Mutating a nanobody against a bacterial zinc ribbon protein

The target was a bacterial zinc ribbon domain-containing protein, or possibly one domain of it. Its site was mostly helical surface, bordered by strands and a loop. The structures and binding effects described here all came from computation rather than measurement.

Target sequence: MMIKCDRCGHEGDGEEFRVIGNVMCCGPLVFRACPSCGNPVICDRQEMREEVENTARDISRRIEAAIQCGDASQARELLKDLSFLNQCLNLDAISDYVREKKREINRLERASASS

Starting nanobody (VHH) sequence: QVQLVESGGGPVEAGGSLRLSCAASGRTFRIFSMAWFRQAPGKEREFLSVLNWGGETLSIADSVKGRFTMSRDPAKITVYLQMNGLKPEDTAVYYCAADSINDGENLDEEETYDDWGQGTQVTVSS

In silico complex, binder last:
């Protein structure tokens, strides 16, 4: 499998691009690092679009659940994953959601500190 | 979680130079930008510079423009702050911070950054 970094243009065999993580633990989506510049290489959007969208919806549900349980730390970690995934989707609706939920999570953390 | 460790601080004479380093570890692939702040005794934390993950410096504070330069090592998750022409008023604890949410705005504000280092002391003597 040949991969091309869209940051620096390095091309190489997929094994040269070290896996650097998953979206959510043990999930099917993996991200690799360009061996030349370190840029995260996101999977082919066309082939994985539906899976990426399903993952984003699942993360959103988990963010809402974490907020309802008062778990600001978990909500924030999930929000980071959603924001990163949106590099693949590039949807304004997700960007707006991330901005709104960041404010909500910050309020939750302040309320916990005041109690 | 991302861990940030600053190094390279210490005492220096006025007019001298230092290069600070900040090494990131953990889930670093989520980082969108990294920044340097400093806090002098009795003062609020002050923004200095921010660099996007592509290596482009996005902003630098007027108070240090022309003297401080931010850069990154393209092979590692490490950013640097090159400080030249140091003055006694540059004495502070210098902090590295990372933004993993990327709401696209307010990169000069503390609240934008989710992960922080413990800081490294820079002391500039007359």
């Amino acid at each position: 499998m040949m991969i091309k970094c869209d940051r620096c243009g390095h091309e190489g065999d997929g094994e040269e691009f070290r896996v650097i993580g998953n979206v959510m633990c043990c999930g099917p989506l993996v991200f690799r690092a360009c061996p030349s510049c370190g840029n995260p290489v996101i999977c082919d959007r066309q082939e994985m679009r539906e899976e990426v969208e399903n993952t984003a919806r699942d993360i959103s549900r988990r963010i809402e659940a974490a907020i309802q349980c008062g778990d600001a730390s978990q909500a924030r970690e999930l929000l980071k994953d959603l924001s990163f995934l949106n590099q693949c989707l590039n949807l304004d609706a997700i960007s707006d959601y991330v901005r709104e939920k960041k404010r909500e999570i910050n309020r939750l953390e302040r309320a916990s500190a005041s109690s | 979680q991302v861990q940030l460790v600053e190094s390279g601080g210490g005492p220096v004479e006025a007019g001298g130079s230092l290069r600070l380093s900040c090494a990131a570890s953990g889930r670093t692939f989520r980082i969108f930008s990294m920044a340097w702040f400093r806090q002098a005794p009795g003062k609020e934390r002050e923004f200095l510079s921010v660099l996007n993950w592509g290596g482009e410096t996005l902003s630098i504070a007027d108070s240090v423009k022309g003297r401080f330069t931010m850069s990154r090592d393209p092979a590692k998750i490490t950013v640097y702050l090159q400080m030249n022409g140091l003055k006694p008023e540059d004495t502070a604890v210098y902090y590295c911070a990372a933004d993993s949410i990327n709401d696209g705005e307010n990169l000069d504000e503390e609240e934008t950054y989710d992960d922080w280092g413990q800081g490294t002391q820079v002391t500039v003597s007359s």

Numbering is sequential along each chain, with no antibody scheme applied. The nanobody's CDR1 lay against the target's E77, D81 and F84, its CDR2 reached P40, and its CDR3 met R76, K80 and K102. Every mutation was made in the binder, on the running best.

Trial 1 was F32→H in CDR1, where the phenylalanine packed on the target's S83 and Q87. The variant was predicted to bind about as strongly as before, so the starting design stayed. Histidine hydrogen-bonded to both residues and still packed on Q87, apparently an even trade on this polar patch.

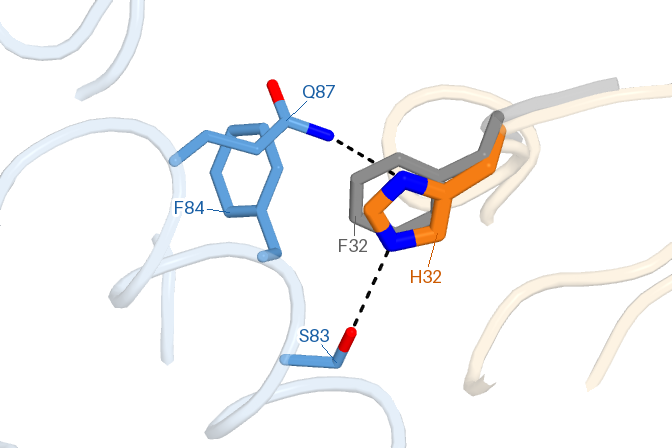
F32→H beside the target's S83, F84 and Q87, with the old side chain gray, the new one orange and target residues blue. In every panel, a dashed line is a polar contact in that particular model; some don't hold up in repeat predictions, and the text doesn't count them.

Trial 2 was S100→E + N102→V in CDR3. The serine rested on the target's K80, and the asparagine grazed S83. The variant was expected to surpass the starting design and became the running best. E100 added a salt bridge to K80, while V102 took over from I101 in making a backbone hydrogen bond to the target's S83. Charge pairing was a plausible source of the gain, though the two mutations were not separated.

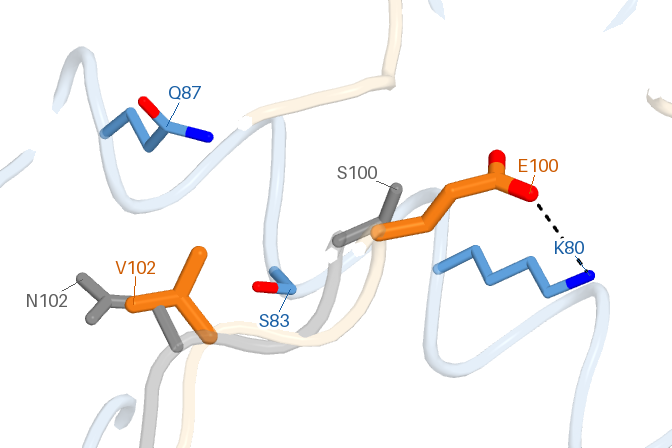
S100→E + N102→V with the target's K80, S83 and Q87.

Trial 3 was F29→L + I101→V. F29 packed on the target's I20, G21 and F84, and I101 on its L79, K80 and K102. The complex was predicted to be less stable, and neither mutation was kept. No reliable pose emerged. Shrinking both hydrophobic side chains may have removed too much buried surface.

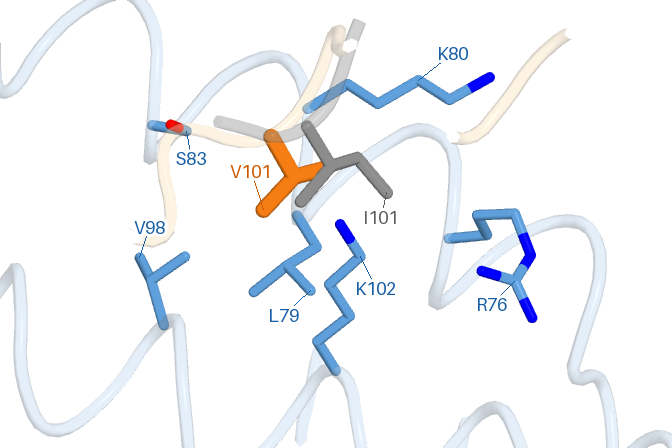
I101→V among the target's R76, L79, K80, S83, V98 and K102.

Trial 4 was V102→P, at a residue whose backbone hydrogen-bonded to the target's S83. Binding would probably be compromised, so valine stayed. Proline only brushed S83, and the neighboring D103 lost its links to the target's R99 and K102. A ring with no amide hydrogen and little freedom to rotate likely disturbed the loop here.

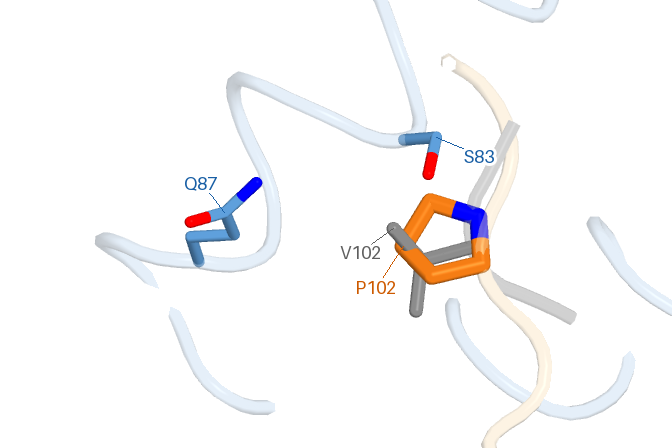
V102→P near the target's S83 and Q87.

Trial 5 was R27→K + E100→F, replacing the salt-bridge partners of the target's D81 and K80, respectively. The variant was predicted to bind far more weakly and was dropped. It could not be placed on the target with confidence. Exchanging a carboxylate for a bulky ring beside a lysine seemed the harsher change, since the other mutation preserved charge.

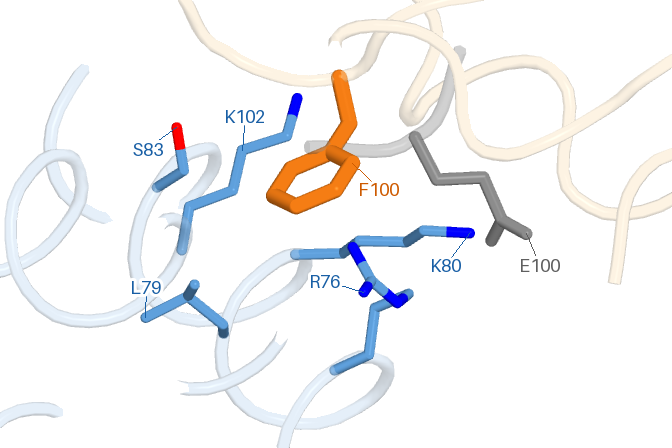
E100→F with the target's R76, L79, K80, S83 and K102.

Trial 6 was D103→P. This CDR3 aspartate formed a salt bridge with the target's K102, and met R99 through packing and a backbone hydrogen bond. The variant was expected to outdo the running best and replaced it. Proline itself hardly touched the target, but its neighbors rearranged: I101 took back the hydrogen bond to S83, V102 packed on R99, and F32 regained contact with S83. Proline may have stiffened the loop in a useful shape, outweighing the lost salt bridge.

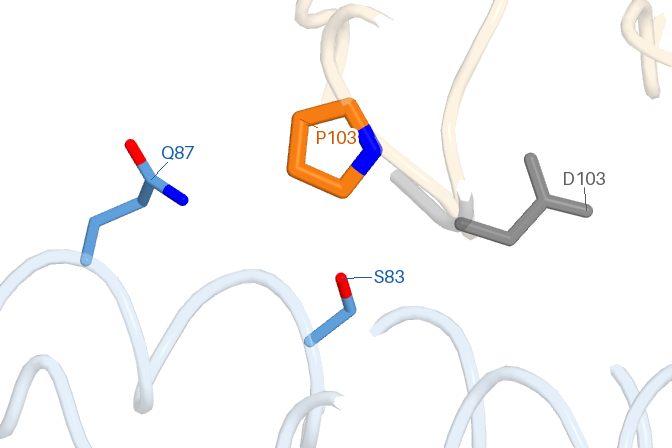
D103→P near the target's S83 and Q87, with the old binder laid onto the new pose.

Trial 7 was F32→N + E100→S. F32 lay on the target's S83 and Q87, and E100 paired with K80. The modelled complex was less stable, and the pair was discarded. Asparagine made only glancing contact with the target's R7 and Q87, while serine touched K80 without a salt bridge. New salt bridges from the binder's E111 and D114 apparently could not make up for these losses.

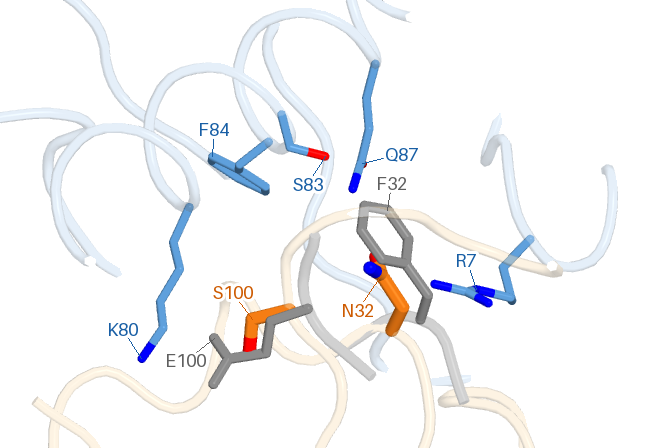
F32→N + E100→S with the target's R7, K80, S83, F84 and Q87.

Trial 8 was F29→L + E100→P, altering the ring against the target's I20, G21 and F84 and the acid beside K80. Binding would probably be severely compromised, and the running best stood. As with the earlier leucine at 29, no dependable pose was found. That hinted at a need for the aromatic ring, but proline also removed a charge and constrained CDR3, so either could have been responsible.

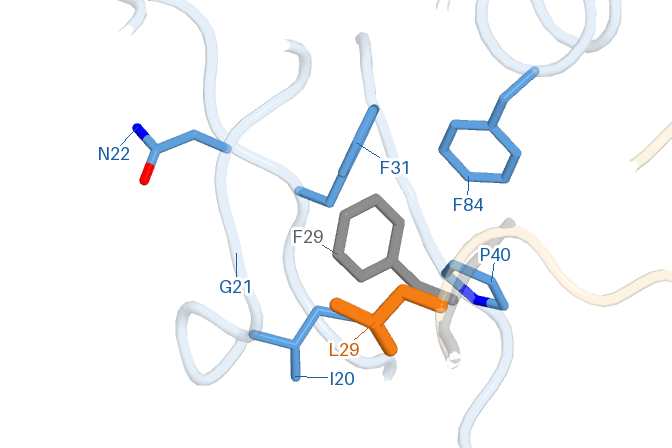
F29→L with the target's I20, G21, N22, F31, P40 and F84, the variant laid onto the earlier design's pose.

Trial 9 was E56→D, at a CDR2 residue with no lasting target contact. Predicted binding was about as strong as before, and the mutation was not adopted. Aspartate made no steady contact either, so shortening the acid presumably mattered little.

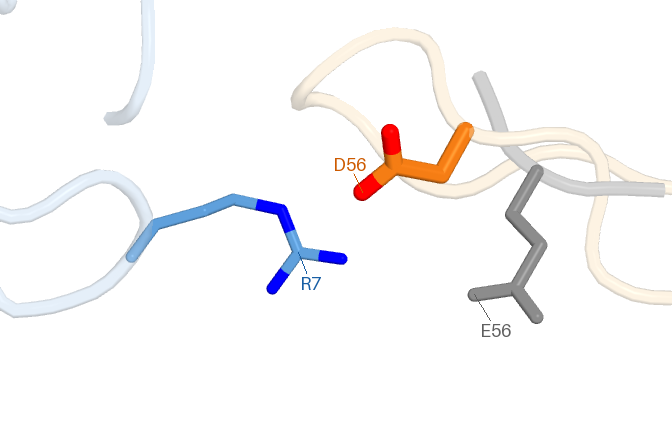
E56→D and the target's R7.

Trial 10 was P103→T, replacing the proline that skimmed the target's S83 and Q87. The variant was expected to fall short of the running best, so proline stayed. Threonine packed on the target's R99 and made a backbone hydrogen bond to it, as aspartate had, while F32 and I101 again lost their contacts with S83. This supported the idea that loop shape mattered more at 103 than direct contact.

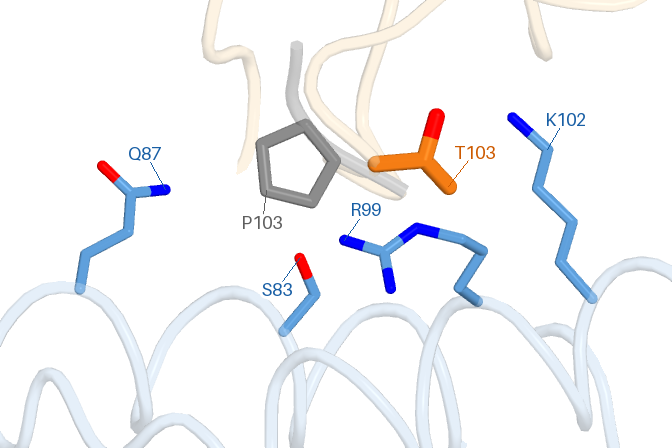
P103→T with the target's S83, Q87, R99 and K102.

Trial 11 was W53→R + G104→D. The CDR2 tryptophan by then only grazed the target's P40, and the CDR3 glycine had no steady contact. The complex was predicted to be more stable, and both mutations were carried forward. R53 packed on P40, while D104 remained free of lasting contacts. Arginine's flexible chain may have fitted the proline better, or aspartate may have restrained CDR3; the trial could not distinguish these.

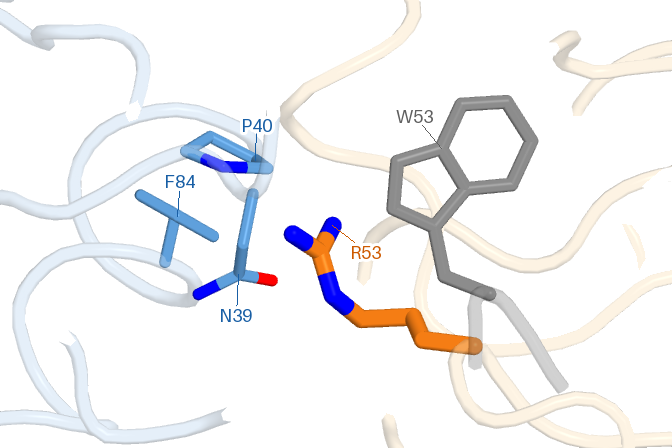
W53→R with the target's N39, P40 and F84.

Trial 12 was I101→V alone. Isoleucine packed on the target's L79, K80 and K102, with a backbone hydrogen bond to S83. Binding would probably suffer, and isoleucine was retained. Valine kept everything except the packing on K80, suggesting that isoleucine's extra carbon helped fill the space between the leucine and the lysine stems.

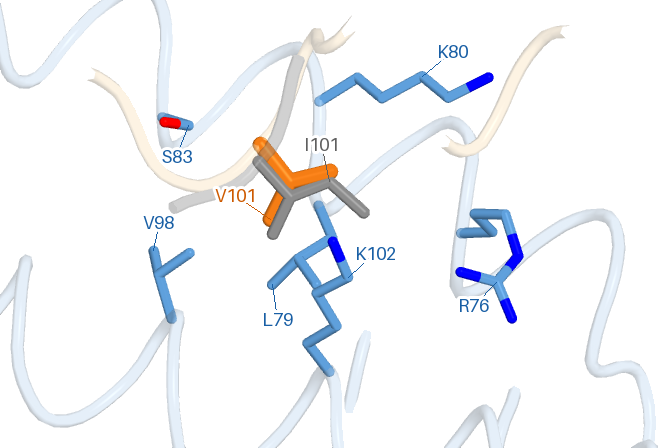
I101→V surrounded by the target's R76, L79, K80, S83, V98 and K102.

Trial 13 was E100→S + V102→N, restoring the starting residues where glutamate paired with the target's K80 and valine packed on R99. The variant was predicted to bind more weakly and was set aside. Serine lost the salt bridge, and asparagine traded the packing for a hydrogen bond to the target's K102. The earlier pair of mutations thus still seemed useful in the altered loop.

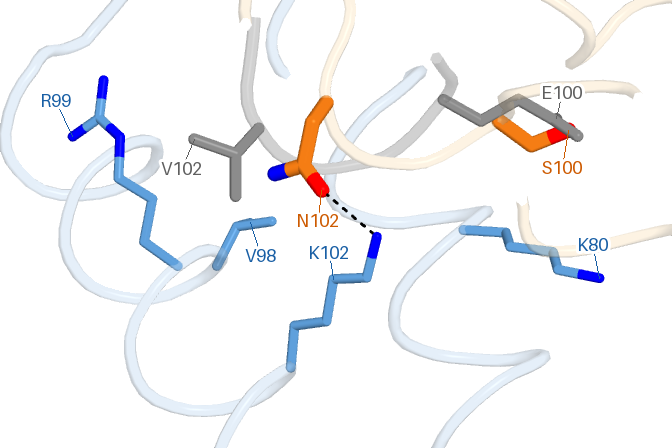
E100→S + V102→N with the target's K80, V98, R99 and K102.

Trial 14 was D108→E, at a CDR3 position without steady target contact. The variant was expected to roughly equal the running best, which remained in place. The longer acid found no partner either, the likely reason for the tie.

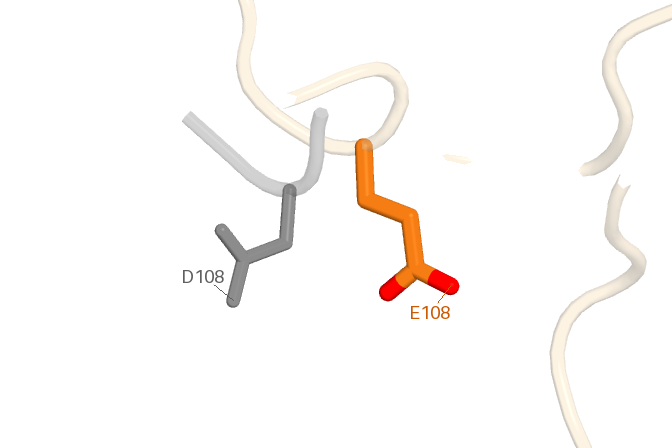
D108→E, with no target residue close enough to be drawn.

Trial 15 was R27→K alone. Arginine paired with the target's D81 and hydrogen-bonded to the backbone of N22. The modelled complex was about equally stable, and arginine stayed. Lysine kept only the salt bridge, so the hydrogen bond appeared dispensable. This also pointed toward E100→F as the main problem in trial 5, although the background had since changed.

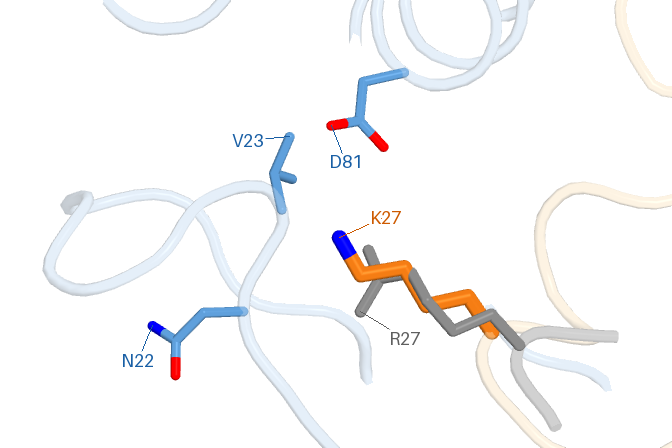
R27→K with the target's N22, V23 and D81.

Trial 16 was R30→F + D115→E. R30 formed salt bridges with the target's E77 and D81, hydrogen-bonded to the E77 backbone, and packed on K80, D81 and F84, despite sharing the lysine's charge. The binder's D115 paired with K80. Binding would probably be impaired, and neither mutation was kept. Phenylalanine preserved the packing but none of the polar bonds, while E115 held K80 but came close to the like-charged E77. Both changes plausibly worsened the charge match.

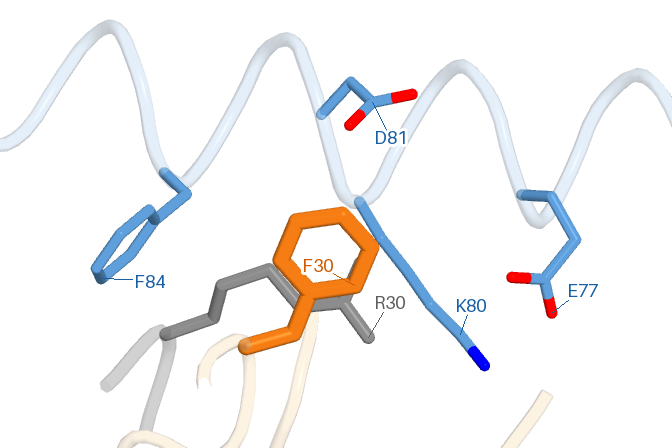
R30→F against the target's E77, K80, D81 and F84.

Trial 17 was R30→G + E100→T, removing the arginine that bridged the target's E77 and D81 and the glutamate on K80. The variant was predicted to bind more weakly and was not retained. The pose shifted, with glycine only brushing the target's F84 and Q87, and threonine K80 and S83. Losing salt bridges from both loops probably loosened the grip on the helix.

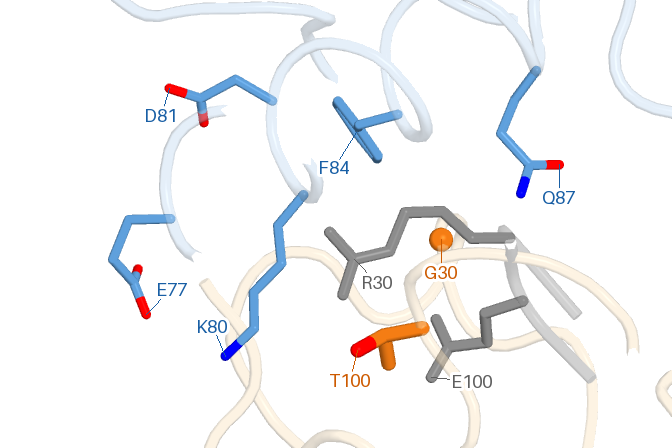
R30→G + E100→T with the target's E77, K80, D81, F84 and Q87.

Trial 18 was R53→E, replacing the arginine packed on the target's P40. The variant was expected to fall far short of the running best and was rejected. Glutamate made no steady contact, the pose moved, and the binder's R30 lost its bonds to the target's E77. Position 53 may help orient the whole nanobody, though one lost packing contact did not fully explain so large an effect.

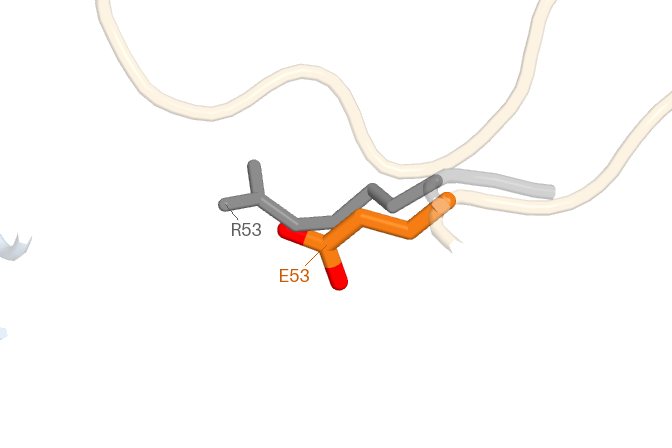
R53→E with the old binder laid onto the new pose and no target residue close enough to be drawn.

The best design overall came from trial 11 and carried W53→R + S100→E + N102→V + D103→P + G104→D. It was predicted to bind far better than the starting nanobody, with moderate confidence in the modelled interface.

Final sequence: QVQLVESGGGPVEAGGSLRLSCAASGRTFRIFSMAWFRQAPGKEREFLSVLNRGGETLSIADSVKGRFTMSRDPAKITVYLQMNGLKPEDTAVYYCAADEIVPDENLDEEETYDDWGQGTQVTVSS

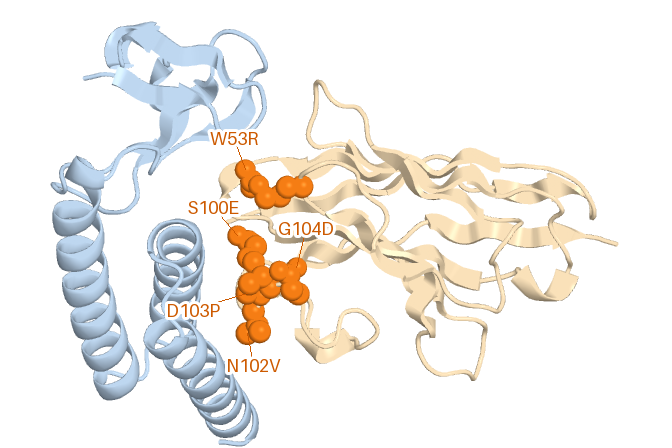
The whole final complex, with the target pale blue, the binder pale orange and side chains that differ from the start as orange spheres.

The predictions favored a binder that matched the target's mixed charges: arginine at 30 for E77 and D81, arginine or lysine at 27 for D81, and glutamate at 100 with aspartate at 115 for K80. In the final model, the binder's E105 and D114 also paired with the target's R99 and K102. For packing, the preferred residues were isoleucine at 101 against the target's L79 and K80, valine at 102 against R99, phenylalanine at 29 against F31 and F84, phenylalanine or histidine at 32 against S83 and Q87, and arginine at 53 against P40. Proline was favored at 103, probably for loop shape, while swapping acids at 56 or 108 made little difference.

The predictions argued against an acid at 53, a smaller side chain at 101 and proline at 102. They also disfavored losing the charge at 30 or 100, or the ring at 29 or 32, although those changes were only tried alongside other mutations.